A tyrosine stands out on one helical face of staphylococcal complement inhibitor, from Staphylococcus aureus. Its ring offers a broad packing surface in a site otherwise rich in positive charge.

Target sequence: STSLPTSNEYQNEKLANELKSLLDELNVNELATGSLNTYYKRTIKISGQKAMYALKSKDFKKMSEAKYQLQKIYNEIDEALKSKY

Starting minibinder, 94 residues: QAALTRPPFSQLSDSELDAAEDLFDDLLARGGENMTVGELAREISKLSPNERWAFAYVLAYISEDPRLEKVRTPDEAVEVGAEVAHEVFAAINA

Structure prediction before any mutation:
């Protein structure tokens, strides 16, 4: 194959960078689950592993799904913390 | 008790899922990419049958590997799980 980037290779690189940014937030979000039930702690842990695997595989579909799942659990944690009154 | 057929994900307890995730994390931390598939299978075999199903479900979620959808018995969960887990560990630690 050629060494020149294709549109698909560019989109893969962009998605990989977005996923890396989400992974940089993993520790902070895991710590935020401290007072939440075990669903949140378990889910963020496995979503992080999914994201790590997807990123290393560079598979566009896996990275896309992993990004969705990781963002989803981050949003769920944020909403759970906001509802604590 | 032994589960001879694949249960729905919803029938696995939190305890069984926790055991599976703990093993996954432990094997990854211990350098699972440097273990043989046989060594991984022996570690996964220490899980109860329902925990082996939980391991297969956790790994399927992480990997999206279609081989895990075809698992029909707890022994197959061990064998296919070891093969897929080895590939996942190798990728994460590459």
């Amino acid at each position: 194959s050629t060494s020149l980037p294709t549109s698909n290779e560019y989109q893969n690189e962009k998605l990989a960078n977005e996923l890396k940014s989400l992974l940089d937030e993993l520790n902070v979000n895991e710590l935020a689950t401290g007072s939440l039930n075990t669903y949140y702690k378990r889910t963020i842990k496995i979503s992080g592993q999914k994201a790590m695997y997807a990123l290393k595989s560079k598979d566009f579909k896996k990275m896309s799904e992993a990004k969705y799942q990781l963002q989803k659990i981050y949003n769920e944690i944020d909403e759970a913390l906001k509802s604590k009154y | 008790q032994a589960a001879l057929t694949r249960p729905p994900f919803s029938q696995l307890s939190d305890s069984e899922l926790d055991a599976a995730e703990d093993l996954f994390d432990d094997l990854l931390a211990r350098g699972g990419e440097n273990m043989t598939v046989g060594e991984l299978a022996r570690e996964i075999s220490k899980l109860s049958p329902n925990e082996r199903w939980a391991f297969a479900y956790v790994l399927a979620y992480i990997s999206e590997d279609p081989r895990l959808e075809k698992v029909r018995t707890p022994d197959e969960a061990v064998e296919v799980g070891a093969e897929v887990a080895h590939e996942v560990f190798a990728a994460i630690n590459a």

That tyrosine, target Y53, meets binder helices 3 and 5, while acidic side chains on binder helix 1 face target R42 and K45. Nothing here has been assayed: the structures and all effects on binding are a model's predictions. Each step mutates the reference, meaning the best binder so far, and its mutations carry forward only if the variant becomes the new reference.

## Step 1: D14E+E64K

Binder D14 forms a salt bridge with target R42, and binder E64 another with target K50. Mutating both is predicted to be severely damaging. The model finds no reliable placement for the binder. Reversing the charge beside a target lysine is a plausible cause, although the longer acid at position 14 may contribute.

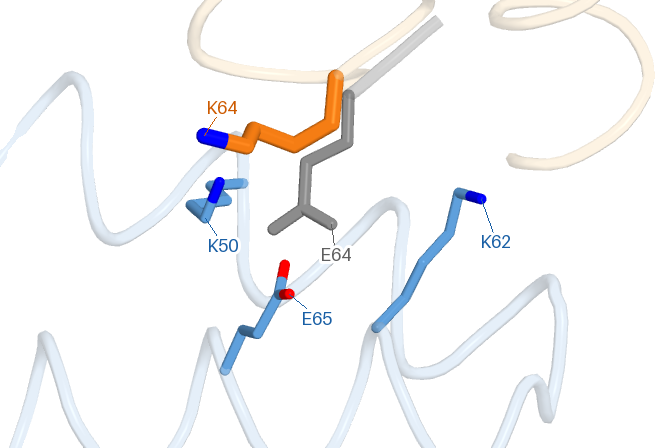
E64K near target K50, K62 and E65, with the old side chain gray, the new one orange and target residues blue. In every panel, a dashed line is a polar contact in that particular model; a bond that most other predictions lack is treated as absent in the text.

## Step 2: I62E

I62, on binder helix 3, rests against target Q49. With glutamate here, predicted affinity is far lower. No dependable bound structure emerges, perhaps because a carboxylate must shed water to occupy a nonpolar packing position.

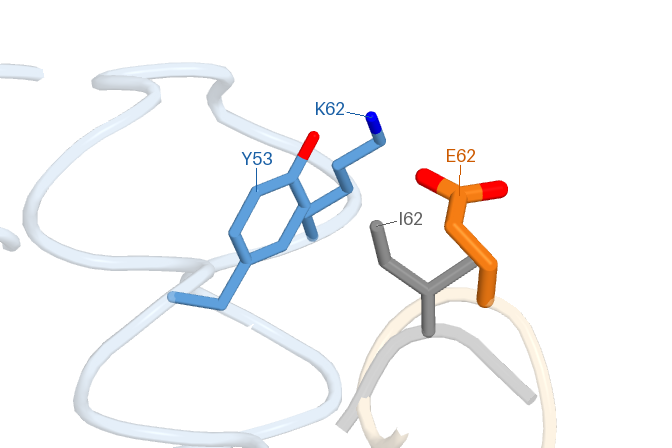
I62E near target Y53 and K62, with the old binder overlaid on the new pose.

## Step 3: S10E+S15E+E43K

Binder S10 lies in a loop, S15 in helix 1 and E43 in helix 2, none in lasting contact with the target. The combination is predicted to be advantageous and becomes the reference. The new side chains also stay off the target, and binder E64 comes near the like-charged target E65. These contacts do not explain the gain.

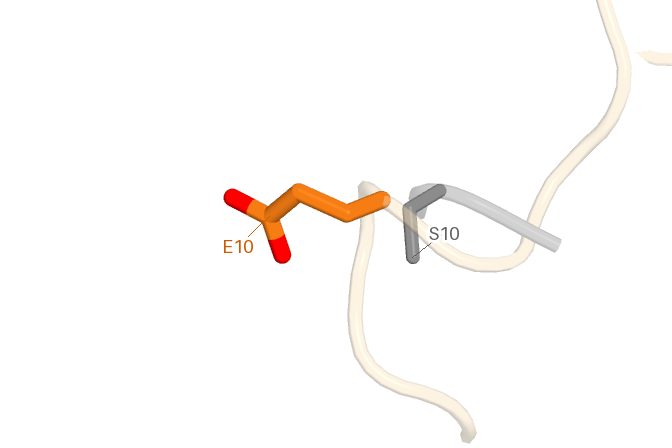
S10E, with no target residue near enough to draw.

## Step 4: F9E+E21V+Y61E

Binder F9 is outside the interface, while E21 leans on target R42 and I46. Binder Y61 lies against target I46, K50 and Q69, with hydrogen bonds to S47 and Q69 and a backbone one to K50. The set is predicted to be tolerated, and the reference stands. V21 keeps the packing and adds target K45, while E61 gives up S47 but forms a salt bridge with K50. Gains and losses may cancel.

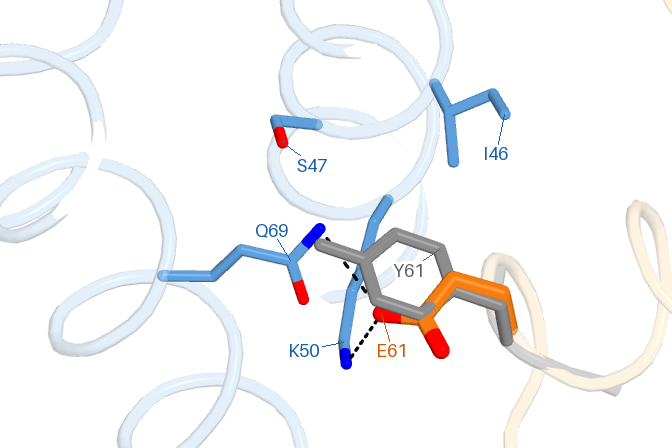
Y61E among target I46, S47, K50 and Q69.

## Step 5: L17G+I92M

Binder L17 touches target R42, and binder I92 touches target Y53. The pair of mutations is predicted to destabilize the complex. M92 spreads across target Q49, M52 and Y53, but G17 loses contact, and binder D14 and E21 also release R42. Glycine may loosen helix 1, though its effect is not isolated.

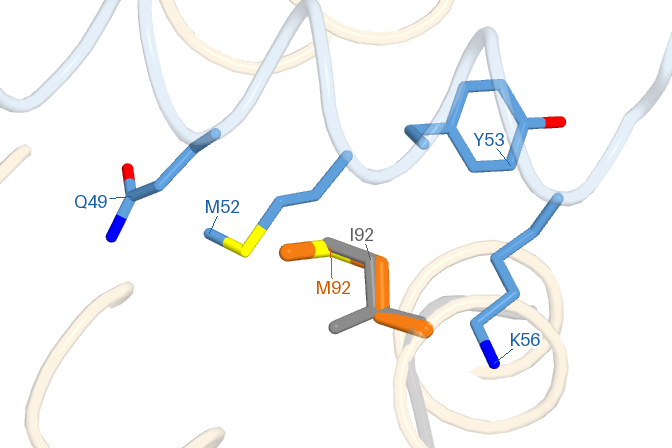
I92M beside target Q49, M52, Y53 and K56.

## Step 6: E10S+Y61E

Binder E10 has no steady partner, whereas Y61 spans target I46, S47, K50 and Q69. Predicted affinity is higher, and this variant becomes the reference. The restored S10 stays off the target. E61 retains I46 packing and a Q69 hydrogen bond while pairing with K50, and binder V58 also reaches I46. Charge complementarity probably helps, which suggests that the other mutations in step 4 offset it.

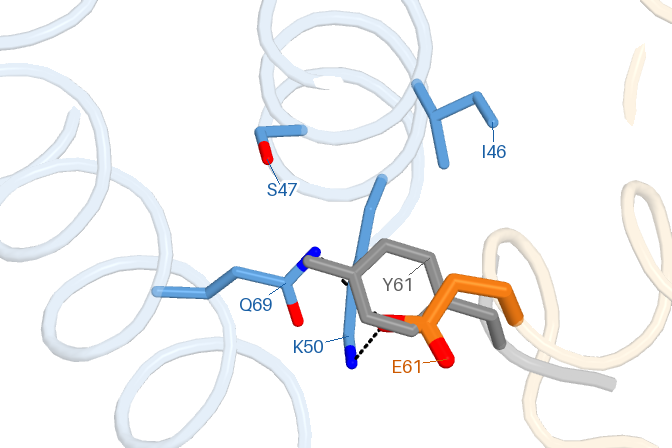
Y61E facing target I46, S47, K50 and Q69.

## Step 7: E61Y+E87R

Binder E61 pairs with target K50, and E87 on binder helix 5 only grazes target Y53. The change is predicted to be damaging. Y61 recovers its earlier contacts at the expense of the salt bridge. R87 hydrogen-bonds to Y53 but brings positive charge near target K62. Either electrostatic change could be responsible.

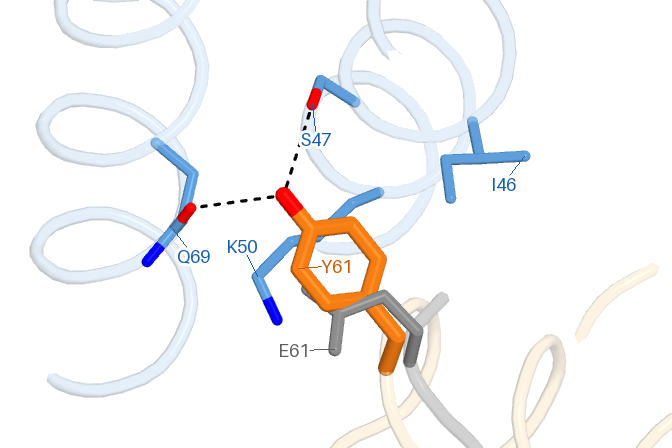
E61Y among target I46, S47, K50 and Q69.

## Step 8: E64G

E64, in the loop after binder helix 3, lies along target K50 and forms a salt bridge with it, close to target E65. Glycine is predicted to destabilize the complex. G64 merely brushes target K62. Losing the ion pair and adding flexibility apparently outweigh any relief from repulsion in this variant.

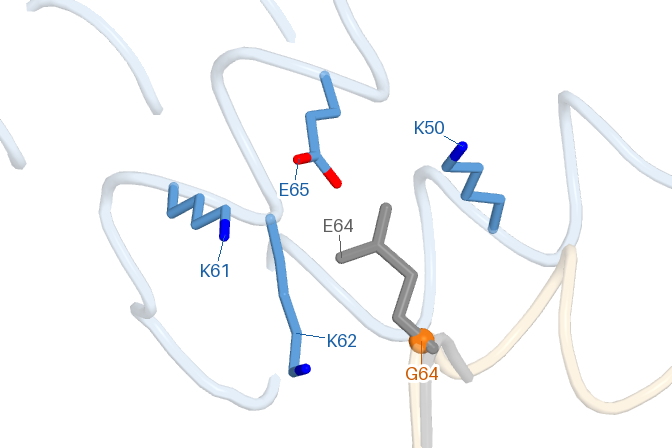
E64G near target K50, K61, K62 and E65.

## Step 9: S63T+E64G+A91V

Binder S63 and A91 both touch target Y53. S63 also makes a backbone hydrogen bond to target K62, and binder E64 pairs with target K50. Predicted affinity is lower for the triple mutant. V91 extends to target K56 and S57, but G64 disengages and T63 keeps only its Y53 contact. Weaker anchoring at the end of helix 3 is a possible reason.

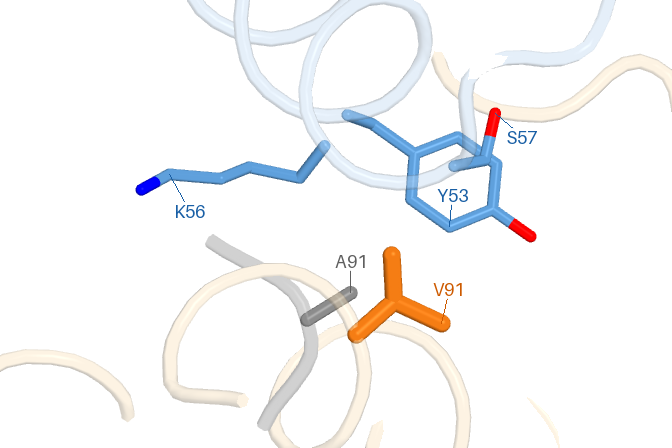
A91V beside target Y53, K56 and S57.

## Step 10: F24T+E61V

F24 on binder helix 1 covers target Q49, and binder E61 engages target I46, K50 and Q69. Replacing both is predicted to destabilize the complex greatly. The binding geometry becomes uncertain. Loss of the aromatic surface, the charge or both could explain this, and both new residues are β-branched, which helices tend to disfavor.

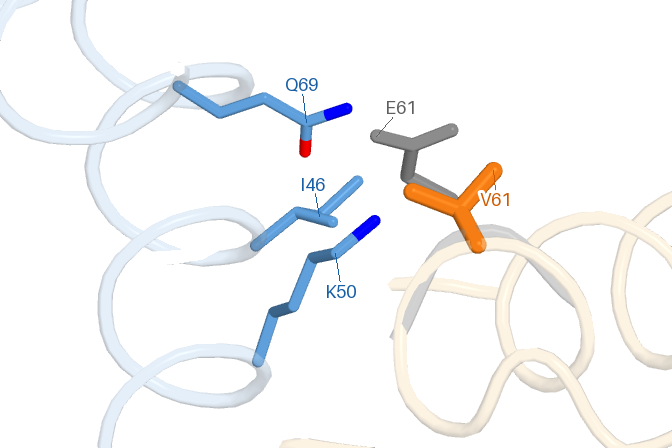
E61V with target I46, K50 and Q69.

## Step 11: D25E+A91T

Binder D25 pairs with target K45 and hydrogen-bonds to target Q49, while binder A91 sits against target Y53. Predicted affinity is lower. E25 keeps the salt bridge but loses the hydrogen bond, and T91 adds contact with target K56 and S57. The longer acid may fit less well, or the threonine hydroxyl may be poorly accommodated.

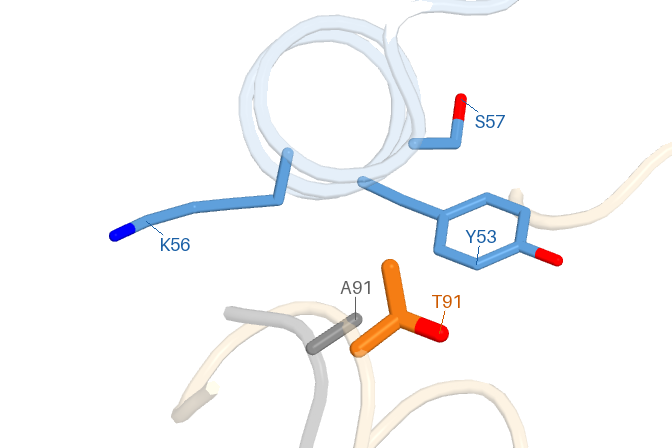
A91T beside target Y53, K56 and S57.

## Step 12: L17K+V58E+E64G

Binder L17, V58 and E64 contact target R42, I46 and K50, respectively. Together the mutations are predicted to be tolerated, without displacing the reference. K17 stays against R42 despite their like charges, and G64 loses K50. Binder E58 keeps the I46 contact and, like binder E21, gains a salt bridge to R42. These new pairs may repay the cost of glycine seen in step 8.

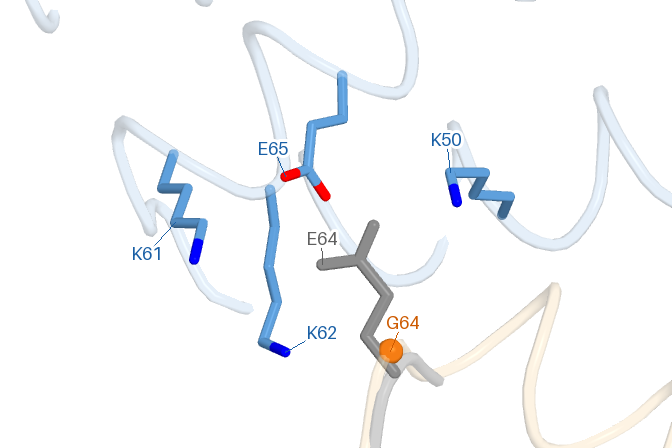
E64G with target K50, K61, K62 and E65.

## Step 13: E64G+A91V

In the reference, binder E64 holds target K50 and binder A91 meets target Y53. Predicted affinity is essentially unchanged, and neither mutation is kept. G64 has no steady contact, but V91 reaches target Y53, K56 and S57, possibly compensating. Step 9 differs only by S63T, so threonine appears harmful in this background.

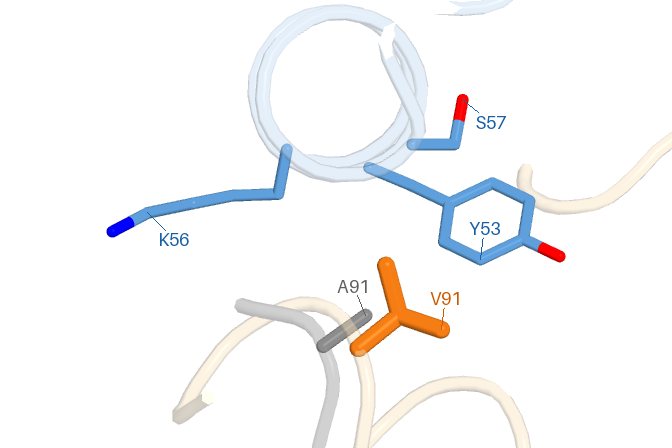
A91V against target Y53, K56 and S57.

## Step 14: E61Y+I92F

Binder E61 bridges to target K50, and binder I92 nestles against target M52 and Y53. The two aromatic replacements are predicted to be strongly damaging. Y61 forfeits the salt bridge, F92 keeps both partners, and binder L17 and V58 lose their packing. The loss exceeds that of step 7, suggesting that the rigid bulk of phenylalanine adds a penalty.

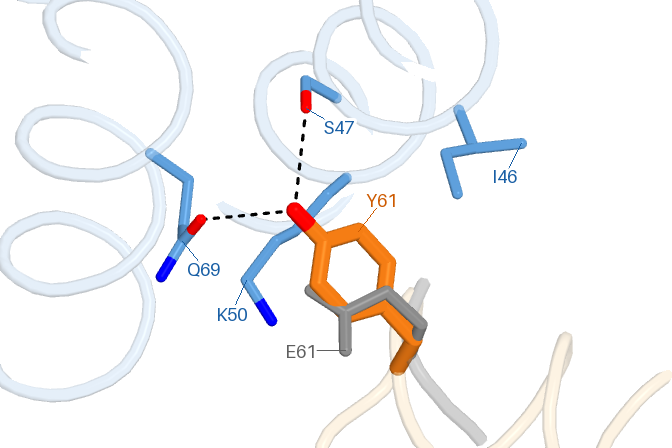
E61Y facing target I46, S47, K50 and Q69.

## Step 15: Q1V+A91V

Q1, at the binder's N terminus, has no target partner, while binder A91 touches target Y53. The pair is predicted to be tolerated and is not carried forward. V1 remains free. V91 again adds target K56 and S57 as binder S63 slips off Y53, so the larger side chain seems only to trade contacts.

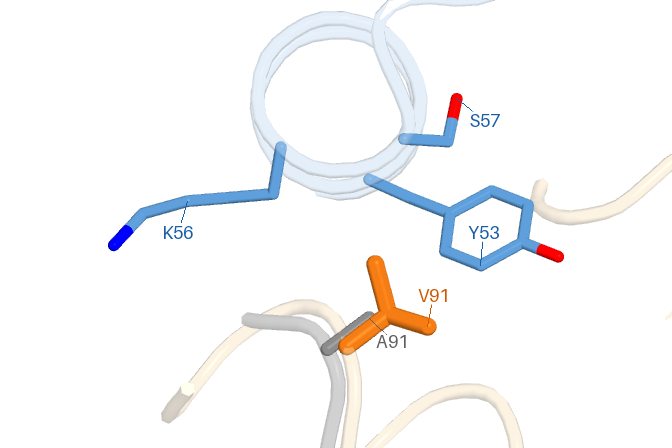
A91V near target Y53, K56 and S57.

## Step 16: P8S

P8 occupies a binder loop with no lasting target contact. Predicted affinity is slightly higher with serine, and the variant becomes the reference. S8 does not engage the target either, so the contacts leave this small gain unexplained.

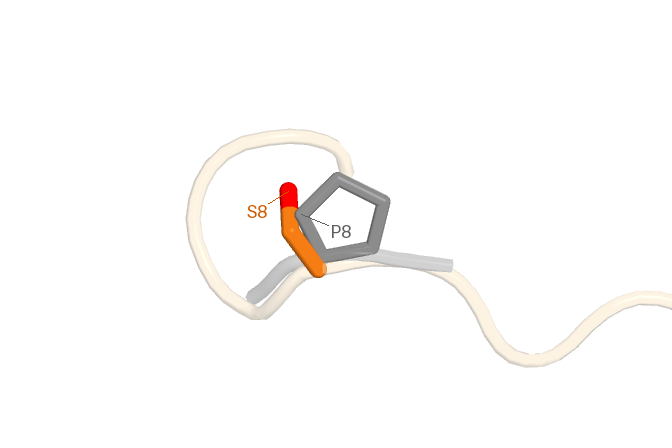
P8S, with no target residue within drawing distance.

## Step 17: V78A

V78 belongs to binder helix 5 and lies outside the interface. Shortening it is predicted to destabilize the complex severely. A78 makes no target contact, yet binder D14 and D18 both let go of target T38. Valine may support the internal packing that positions helix 1.

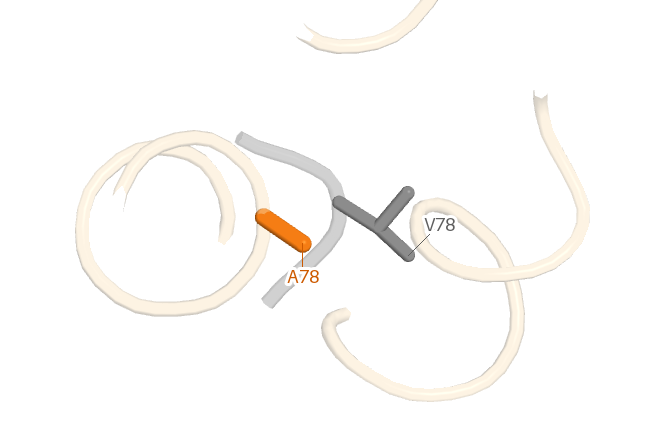
V78A, with no target residue close enough to show.

## Step 18: L17Y+E21Q

Binder L17 rests on target R42. Binder E21 lies across target R42, K45 and I46 and hydrogen-bonds to Q49. Predicted affinity is much lower after the double mutation. Y17 still meets R42, but Q21 keeps only K45 and Q49, and helix 1 again loses target T38. A bulky ring may displace the helix, and removing an acid between basic residues may add to the cost.

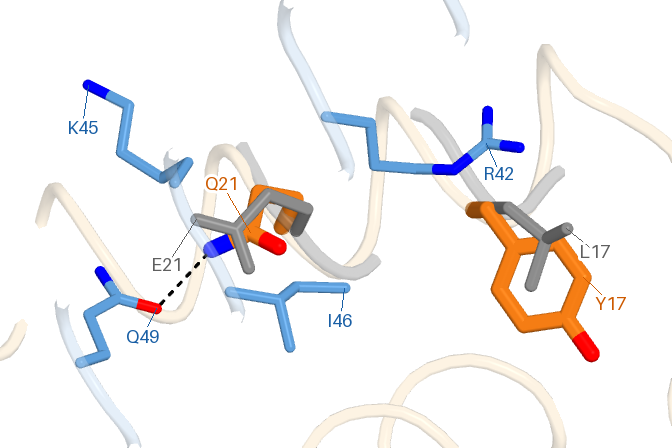
E21Q and L17Y opposite target R42, K45, I46 and Q49.

## Step 19: E21V+E64G+I92M

Binder E21 contacts target R42, K45, I46 and Q49. Binder E64 now pairs with target K50 and K62, and binder I92 touches target M52 and Y53. The combination is predicted to be damaging. V21 keeps the packing without the Q49 hydrogen bond, G64 loses both salt bridges, and M92 retains only Y53. Binder E61 also loses hydrogen bonds, so several losses probably accumulate.

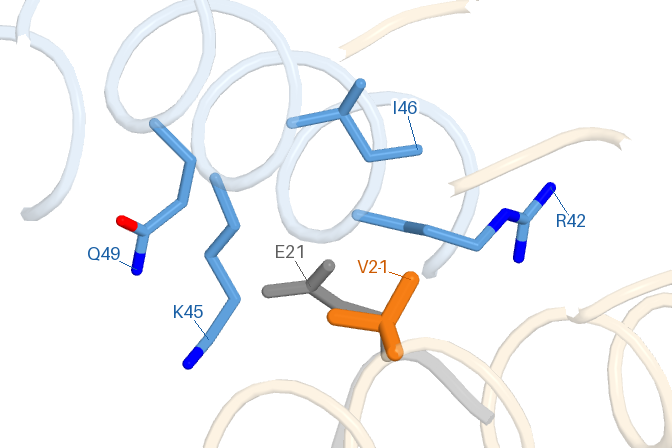
E21V opposite target R42, K45, I46 and Q49.

## What the target asks of a binder

The best design is that of step 16, which carries P8S+S15E+E43K+Y61E relative to the start. Its predicted affinity is far higher than the starting binder's, and its interface is modelled with confidence.

Final sequence: QAALTRPSFSQLSDEELDAAEDLFDDLLARGGENMTVGELARKISKLSPNERWAFAYVLAEISEDPRLEKVRTPDEAVEVGAEVAHEVFAAINA

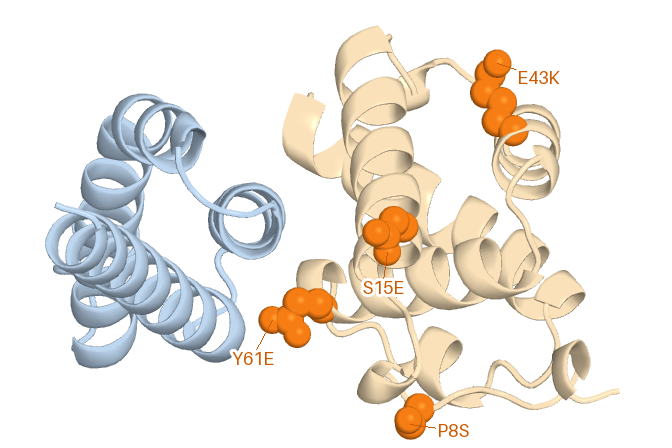
The final complex, with the target pale blue, the binder pale orange and side chains that differ from the start as orange spheres.

The predictions favor acidic side chains along the target's basic face. On binder helix 1, D14 and D18 pair with target R42, D25 pairs with target K45, and E21 lies across both target residues. Binder E61 and E64 converge on target K50. Glutamate appears preferable to tyrosine at position 61, although that exchange always comes with other mutations.

Between the charges, the predictions favor close, mostly nonpolar packing: binder L17 on target R42, binder V58 on target I46, and binder F24 and I62 on target Q49. Target Y53 is surrounded by small or aliphatic binder residues, S63, V88, A91 and I92, with valine also tolerated at 91.

The clearest things to avoid in the binder are an acid at 62 and a shortened side chain at 78, which seems to act through the fold. Glycine at 64 is costly alone, though tolerated in some combinations, and threonine at 63 is disfavored where tried. Evidence from combined mutations also cautions against lysine at 64, glycine or tyrosine at 17, phenylalanine at 92, and losing the ring at 24 together with the acid at 61.